The target was a NUDIX domain-containing protein from Phycisphaerae, possibly a single domain of it.

Target sequence: MGQHIEVIARALIEHQGRVLLCRSVEHGYAYLPGGHVEFGESAGQAVARELEEEAGVAARVGEPVLFHECRFVQRGKPRHELSVLFHVELEDSEAPVRSREAHIAFDWITLADLPRVDLRPAGIIDWLRQPSSSRASWLSTDER

Starting 72-residue minibinder: SEEEEREALIRRMFSALRRRRAAAKSPEERAALLALIRRLSPIVDQLPNSFFSALISALENNPGFKVKRPPN

This is the structural model for those sequences.
């Protein structure tokens, strides 16, 4: 069985001291919006596509702000992800973000509350709580 | 060709990393960038062109690009 590095594109959506997170309705954990980059699209295009698919929202995808390598174990299987996190602005940040998929909910979470959220991968929490001028551009974490 | 385009992207990514390392003033920054170069080299065959393009953009357009916890 071959092991592969998964490349994930994710959105950093911040508004008025809050960050937009997805939550697994069944399992309760949170994660940054996004998904796998598909063949033939840019990482930024993947972010825009996932936001339209999951929430029906239009967004301006800005620059990549973090490259996050994370190694972890999920249900007994080793995983290795490289996530590219983009600055993203929603066309309308005042409107509620309603999921188009029953298994996903969207929540605006304050930076102060982030440590109390089961955000995965957990290594991103401290990064999110730093001022943007202090944030690293490449982060490697090992959560195995 | 697609193969030539991919090779050019990989070459451009490593060139951008090496230029950033050469310009770095602190020993810690230079070491982190070298560790990143060494981390990426054995895995490039597993990564899509979209990853190389994103990293090149960040390296060329973000003068504050920082590496934290050097790759293993």
């Amino acid at each position: 069985m071959g092991q592969h590095i998964e490349v994930i594109a994710r959105a950093l959506i911040e508004h008025q001291g809050r960050v937009l997170l997805c939550r697994s309705v069944e399992h309760g954990y949170a994660y940054l919006p996004g998904g796998h980059v598909e063949f033939g699209e840019s990482a930024g295009q993947a972010v825009a596509r996932e936001l339209e698919e999951e929430a029906g929202v239009a967004a301006r995808v800005g620059e990549p702000v973090l490259f996050h390598e994370c190694r972890f174990v999920q249900r007994g299987k080793p995983r290795h992800e490289l996530s590219v996190l983009f600055h993203v602005e929603l066309e309308d940040s005042e409107a509620p973000v309603r999921s188009r998929e029953a298994h996903i909910a969207f929540d605006w979470i304050t930076l102060a509350d982030l440590p109390r959220v089961d955000l995965r991968p957990a290594g991103i929490i401290d990064w999110l709580r730093q001022p943007s001028s202090s944030r690293a551009s490449w982060l490697s974490t090992d959560e195995r | 060709s697609e193969e030539e385009e991919r090779e050019a992207l990989i070459r451009r990514m490593f060139s951008a990393l090496r230029r950033r390392r050469a310009a770095a003033k602190s020993p810690e920054e230079r070491a982190a960038l070298l560790a990143l170069i060494r981390r990426l080299s054995p895995i490039v065959d597993q990564l899509p062109n979209s990853f190389f393009s994103a990293l090149i953009s960040a390296l060329e357009n973000n003068p504050g690009f920082k590496v934290k916890r050097p790759p293993n």

The site combined nonpolar strand residues of the target (V7, F67, L82, V84 and W138) with loop residue I5, charged E63, E69 and R71, and the stretch from S133 to S140. All structures and binding effects came from computation, not experiment. Each round tested replacements in the reference, the best binder up to that point.

## Round 1

L to F at position 40, with R to N at position 69, was predicted to destabilize the complex greatly. Binder F40 rested against target W138, which leucine had only grazed, and N69 gained backbone hydrogen bonds with target S140. These added contacts did not explain the loss.

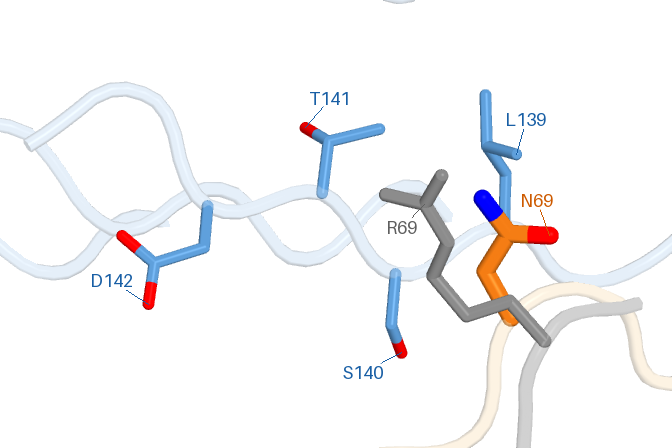
R to N at position 69 near target L139 to D142, with the old side chain gray, the new one orange and target residues blue. Only one of the repeated predictions is pictured each time, with dashes for its possible hydrogen bonds; some don't hold up in repeat predictions, and the text doesn't count them.

## Round 2

Predicted affinity was far lower with R to T at position 39, Q to S at 46 and F to Y at 51. No reliable binding mode emerged. Binder R39 had formed a salt bridge with target E69, Q46 had hydrogen-bonded to the target's I5 backbone, and F51 had nestled among target F67, L82, V84 and W138. Shortening the first two or adding a hydroxyl to that nonpolar cluster could each have been costly.

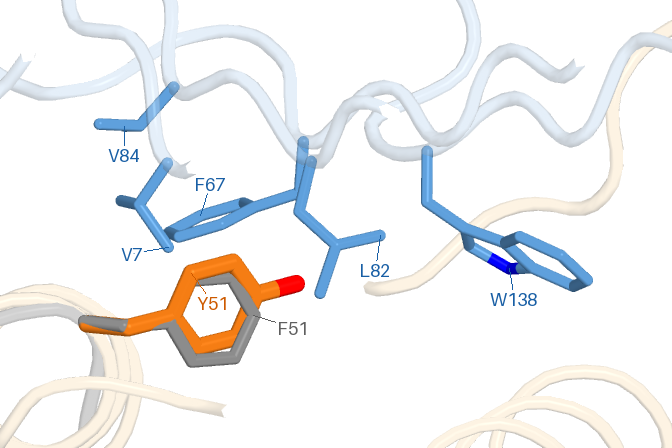
F to Y at position 51 among target V7, F67, L82, V84 and W138.

## Round 3

Together, E to R at position 5, G to N at 64 and P to D at 71 were predicted to be advantageous, and became part of the reference. Binder position 5 made no lasting target contact, position 64 still brushed target S137, and position 71 lost its faint contacts with target W138 and S140. The contacts left the gain unexplained.

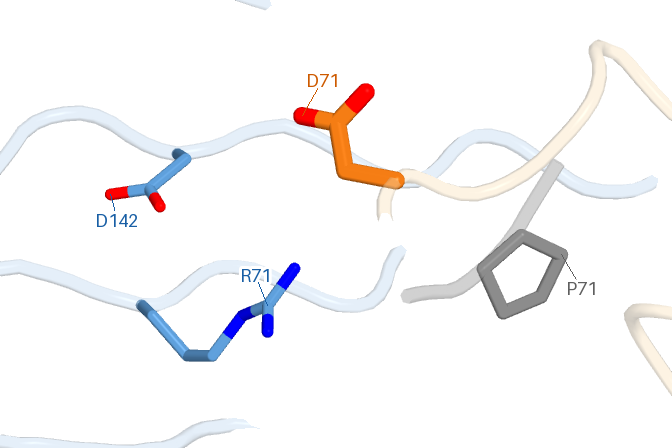
P to D at position 71 near target R71 and D142, with the old binder laid onto the new pose.

## Round 4

R to S at position 69 left predicted affinity about the same and was not kept. Neither residue engaged the target consistently, suggesting that the arginine contributed little.

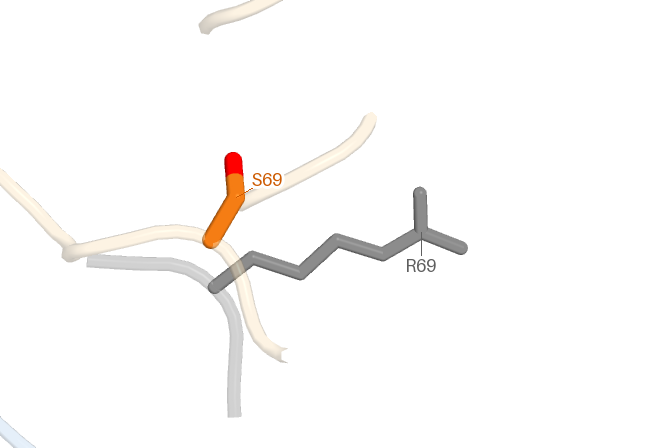
R to S at position 69, with no target residue close enough to draw.

## Round 5

P to N at position 48, F to Y at 65 and K to W at 66 were predicted to be severely damaging. The variant could not be placed reliably. In the reference, binder P48 had touched target V7, F65 had lain against target F67, S137 and W138, and K66 had paired with the target backbone. Added polarity at 48 or 65 was a possible cause, though no replacement was isolated.

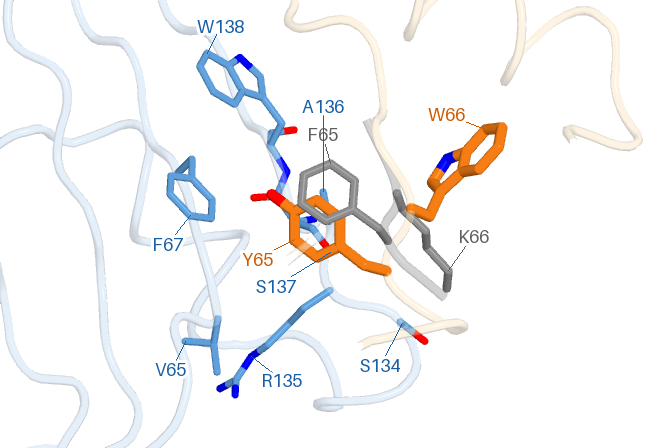
K to W at position 66 and F to Y at 65 near target F67 and S134 to W138, with the variant laid onto the earlier pose.

## Round 6

F to V at position 65 alone was predicted to destabilize the complex sharply, leaving no convincing pose. Valine, though nonpolar, was probably too small to span target F67, S137 and W138 as the binder's phenyl ring had.

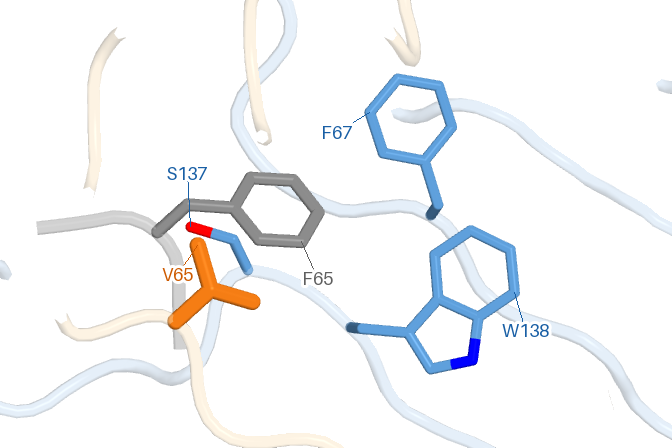
F to V at position 65 beside target F67, S137 and W138.

## Round 7

With R to H at position 39 and R to S at 69, predicted affinity was higher, and both were carried forward. Binder R39 had paired with target E69 but lay close to the like-charged target R71. H39 hydrogen-bonded to E69 without that repulsion, and binder K68 gained a backbone bond with target S140. Since S69 alone had been neutral, the histidine probably supplied the benefit.

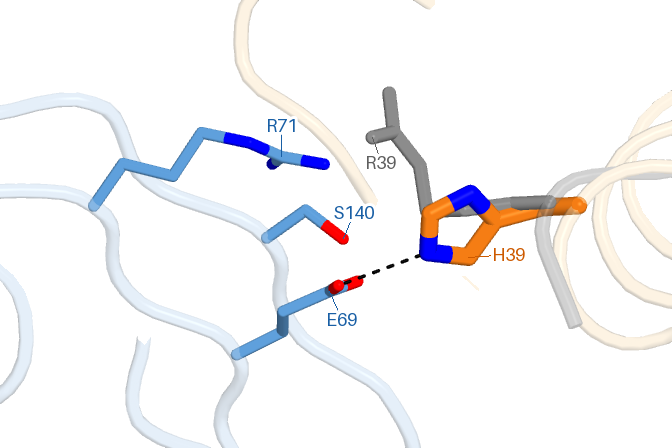
R to H at position 39 near target E69, R71 and S140.

## Round 8

L to Y at position 36 and V to F at 67 were predicted to be highly damaging, and no dependable pose remained. Both original binder residues had leaned on target W138, so aromatic rings in their place may have crowded it.

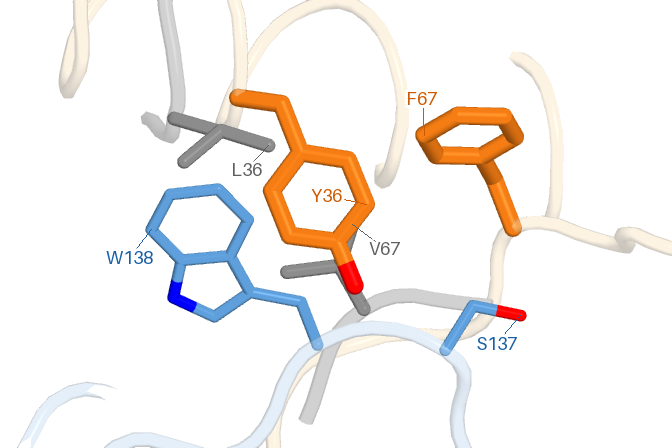
L to Y at position 36 and V to F at 67 beside target S137 and W138.

## Round 9

P to G at position 42 and A to S at 58 were predicted to stabilize the complex and entered the reference. Binder position 42 stayed clear of the target, while S58 kept alanine's contact with target F67 but lost that with P64. Binder F51 gained contact with target V7. Removing a proline from the binder's second helix may have helped it settle, but the replacements were not separated.

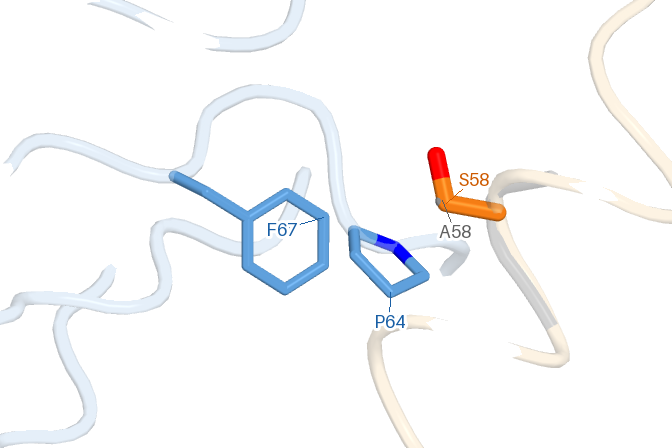
A to S at position 58 beside target P64 and F67.

## Round 10

P to V at position 70 gave higher predicted affinity and was retained. Valine touched target S140 less than proline had, but binder S69 gained a backbone hydrogen bond with S140, L55 reached target W138, and S58 met target P64. Losing proline's backbone constraint may have let the tail align better with the target strand.

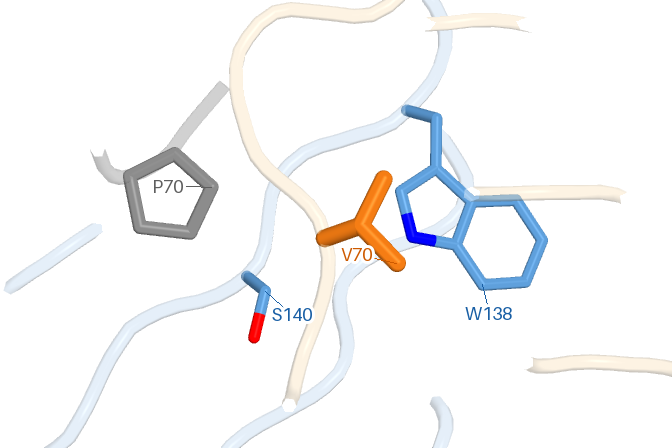
P to V at position 70 near target W138 and S140, with the old binder laid onto the new pose.

## Round 11

S to A at position 58, with D to L at 71, was predicted to be tolerated without gain, so the reference stood. Binder A58 touched target P64 and F67, as serine had. By now binder D71 formed a salt bridge with target R71 but sat near the negative target E69. Leucine kept contact with both and removed attraction and repulsion alike, which may have cancelled out.

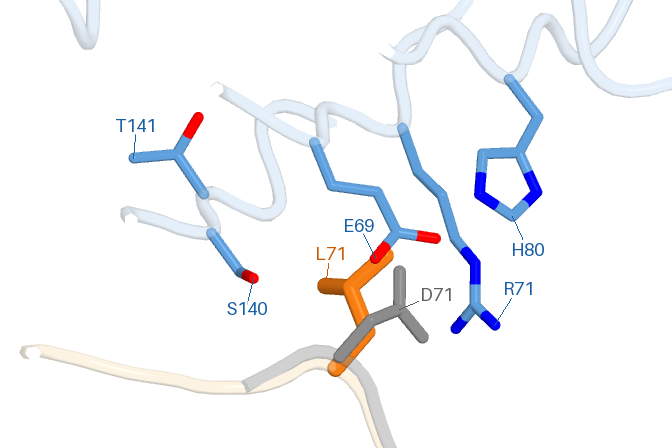
D to L at position 71 near target E69, R71, H80 and S140.

## Round 12

S to L at position 57, K to W at 66 and K to F at 68 barely changed predicted affinity and were not adopted. Binder L57 traded a hydrogen bond to target E63 for packing against E63 and P64. Binder W66 and F68 preserved the backbone bonds to target S137 and W138, suggesting that these positions worked mainly through their main chain. W66 thus seemed an unlikely sole cause of the loss in round 5.

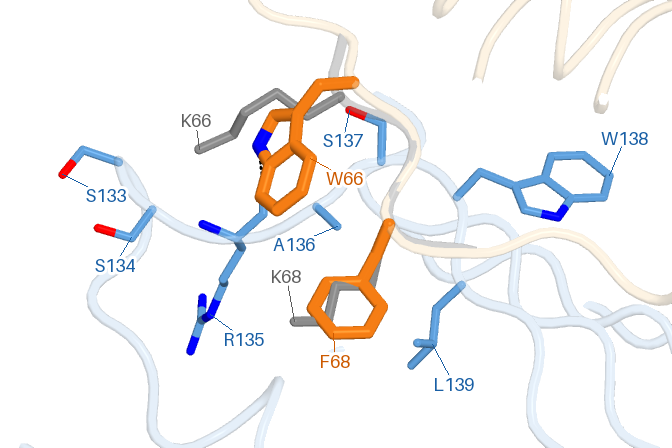
K to W at position 66 and K to F at 68 along target S133 to L139.

## Round 13

Predicted affinity was much lower with F to H at position 65, and the binder had no well-defined placement. Histidine offered a ring, but a smaller, polar one. Taken with the valine result, this suggested that target F67 and W138 needed a partner both large and nonpolar.

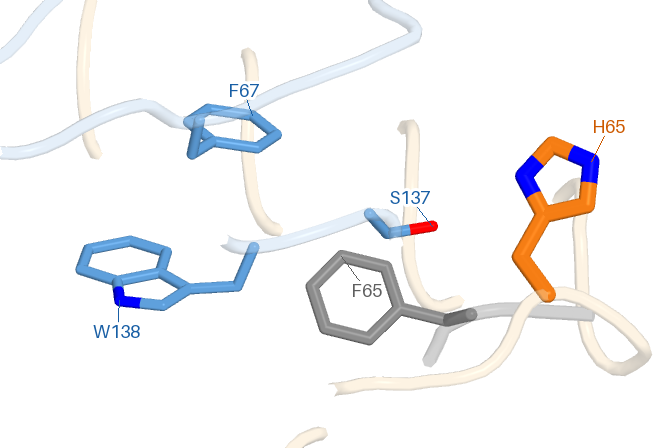
F to H at position 65 beside target F67, S137 and W138.

## Round 14

S to K at position 50 was predicted to destabilize the complex. Binder S50 had sat against target S42, whereas lysine reached the backbone of target E38 and E41. Binder S58 lost contact with target P64, and S69 lost a bond to target S140. Accommodating the long side chain may have cost more than its new bonds returned.

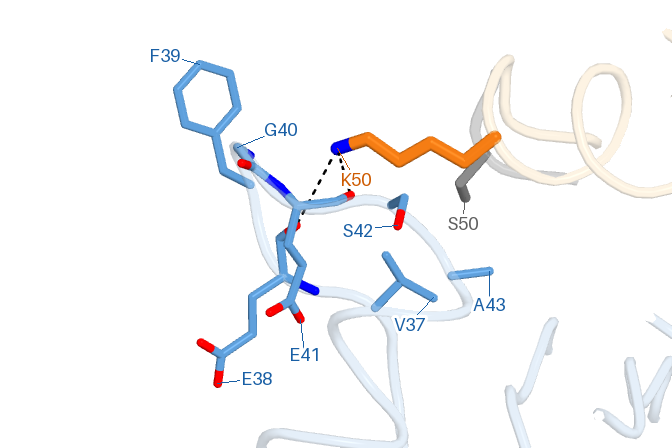
S to K at position 50 near target V37 to A43.

## Round 15

L to E at position 47 was predicted to be very damaging. Binder L47 had rested on target L82, but glutamate only skimmed target I5, V7 and L82. The pose shifted, and binder Q46 lost its hold on target I5. This nonpolar patch probably could not accommodate a charge.

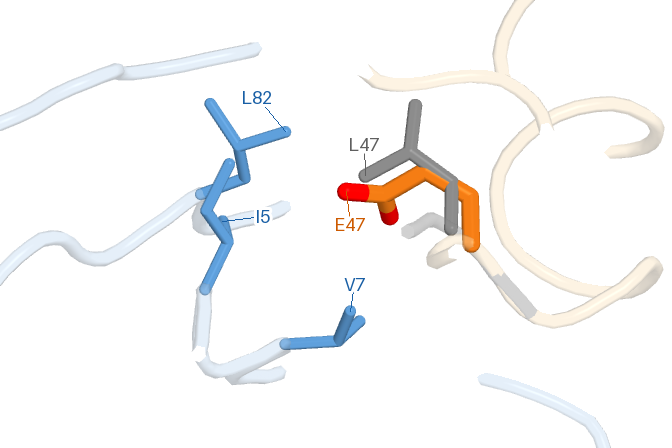
L to E at position 47 beside target I5, V7 and L82.

## Round 16

F to Y at position 51, A to K at 54 and K to R at 66 gave far lower predicted affinity, with no trustworthy pose. Binder F51 and A54 had both contacted target F67, where a hydroxyl or a long charged chain could fit poorly. Arginine could in principle keep binder K66's backbone bonds. Y51 had also featured in round 2, but was never tested alone.

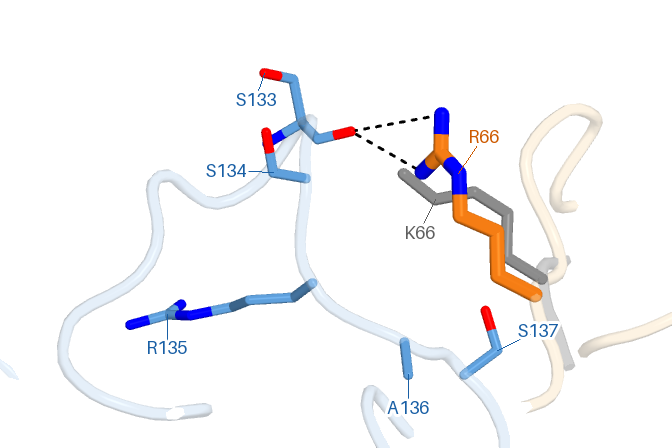
K to R at position 66 near target S133 to S137.

## Round 17

K to W at position 68, with V to S at 70, was predicted to be damaging. Both new binder residues bonded to the backbone of target S140, but binder S69 lost its own bonds there. Binder D71 also exchanged one like-charged target neighbour, E69, for another, D142. The tail may have rearranged unfavorably.

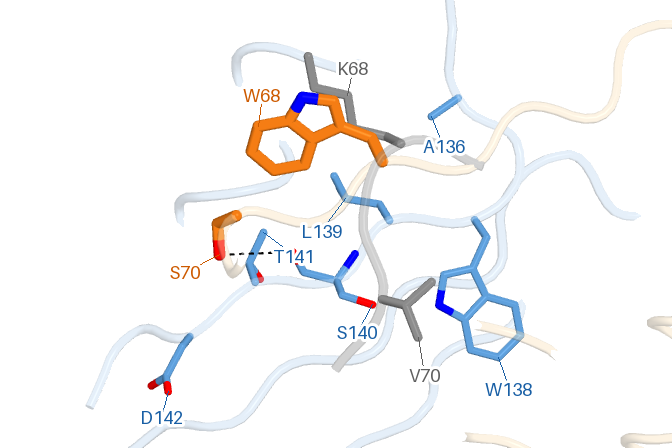
K to W at position 68 and V to S at 70 near target A136 and W138 to D142.

## The resulting design

The reference from round 10 was the best overall, with a confidently modelled interface and far higher predicted affinity than the start. It carried the binder replacements R5, H39, G42, S58, N64, S69, V70 and D71.

Final sequence: SEEERREALIRRMFSALRRRRAAAKSPEERAALLALIRHLSGIVDQLPNSFFSALISSLENNPNFKVKSVDN

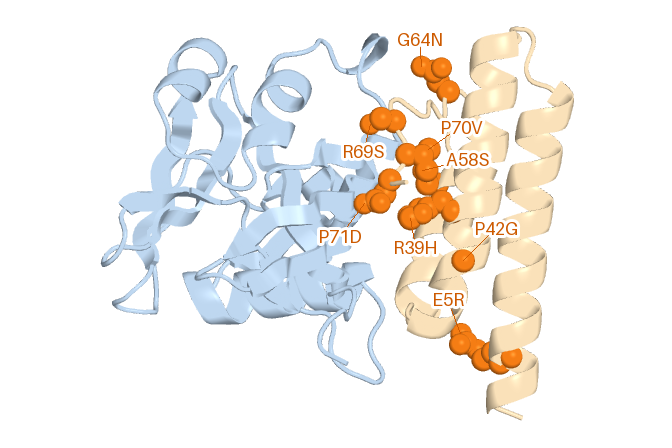
The whole final complex, with the target pale blue, the binder pale orange and side chains that differ from the start as orange spheres.

## What the predictions favored

The predictions favored a nonpolar core: binder F65 and F51 against target F67 and W138, L47 on target L82, and aliphatic L36 and V67 beside target W138. Single replacements supported F65 and L47, while the others rested on contacts and combined changes. At the rim, they favored histidine at binder position 39 facing target E69, and small residues at 50 and 58. Binder positions 66 to 69 paired with the target backbone from S137 to S140, tolerating some side-chain variation, and valine was preferred to proline at 70.

The changes to avoid were a smaller or more polar residue at binder position 65, a negative charge at 47 and lysine at 50. Less certainly, so were tyrosine at 51, lysine at 54 and added bulk around target W138.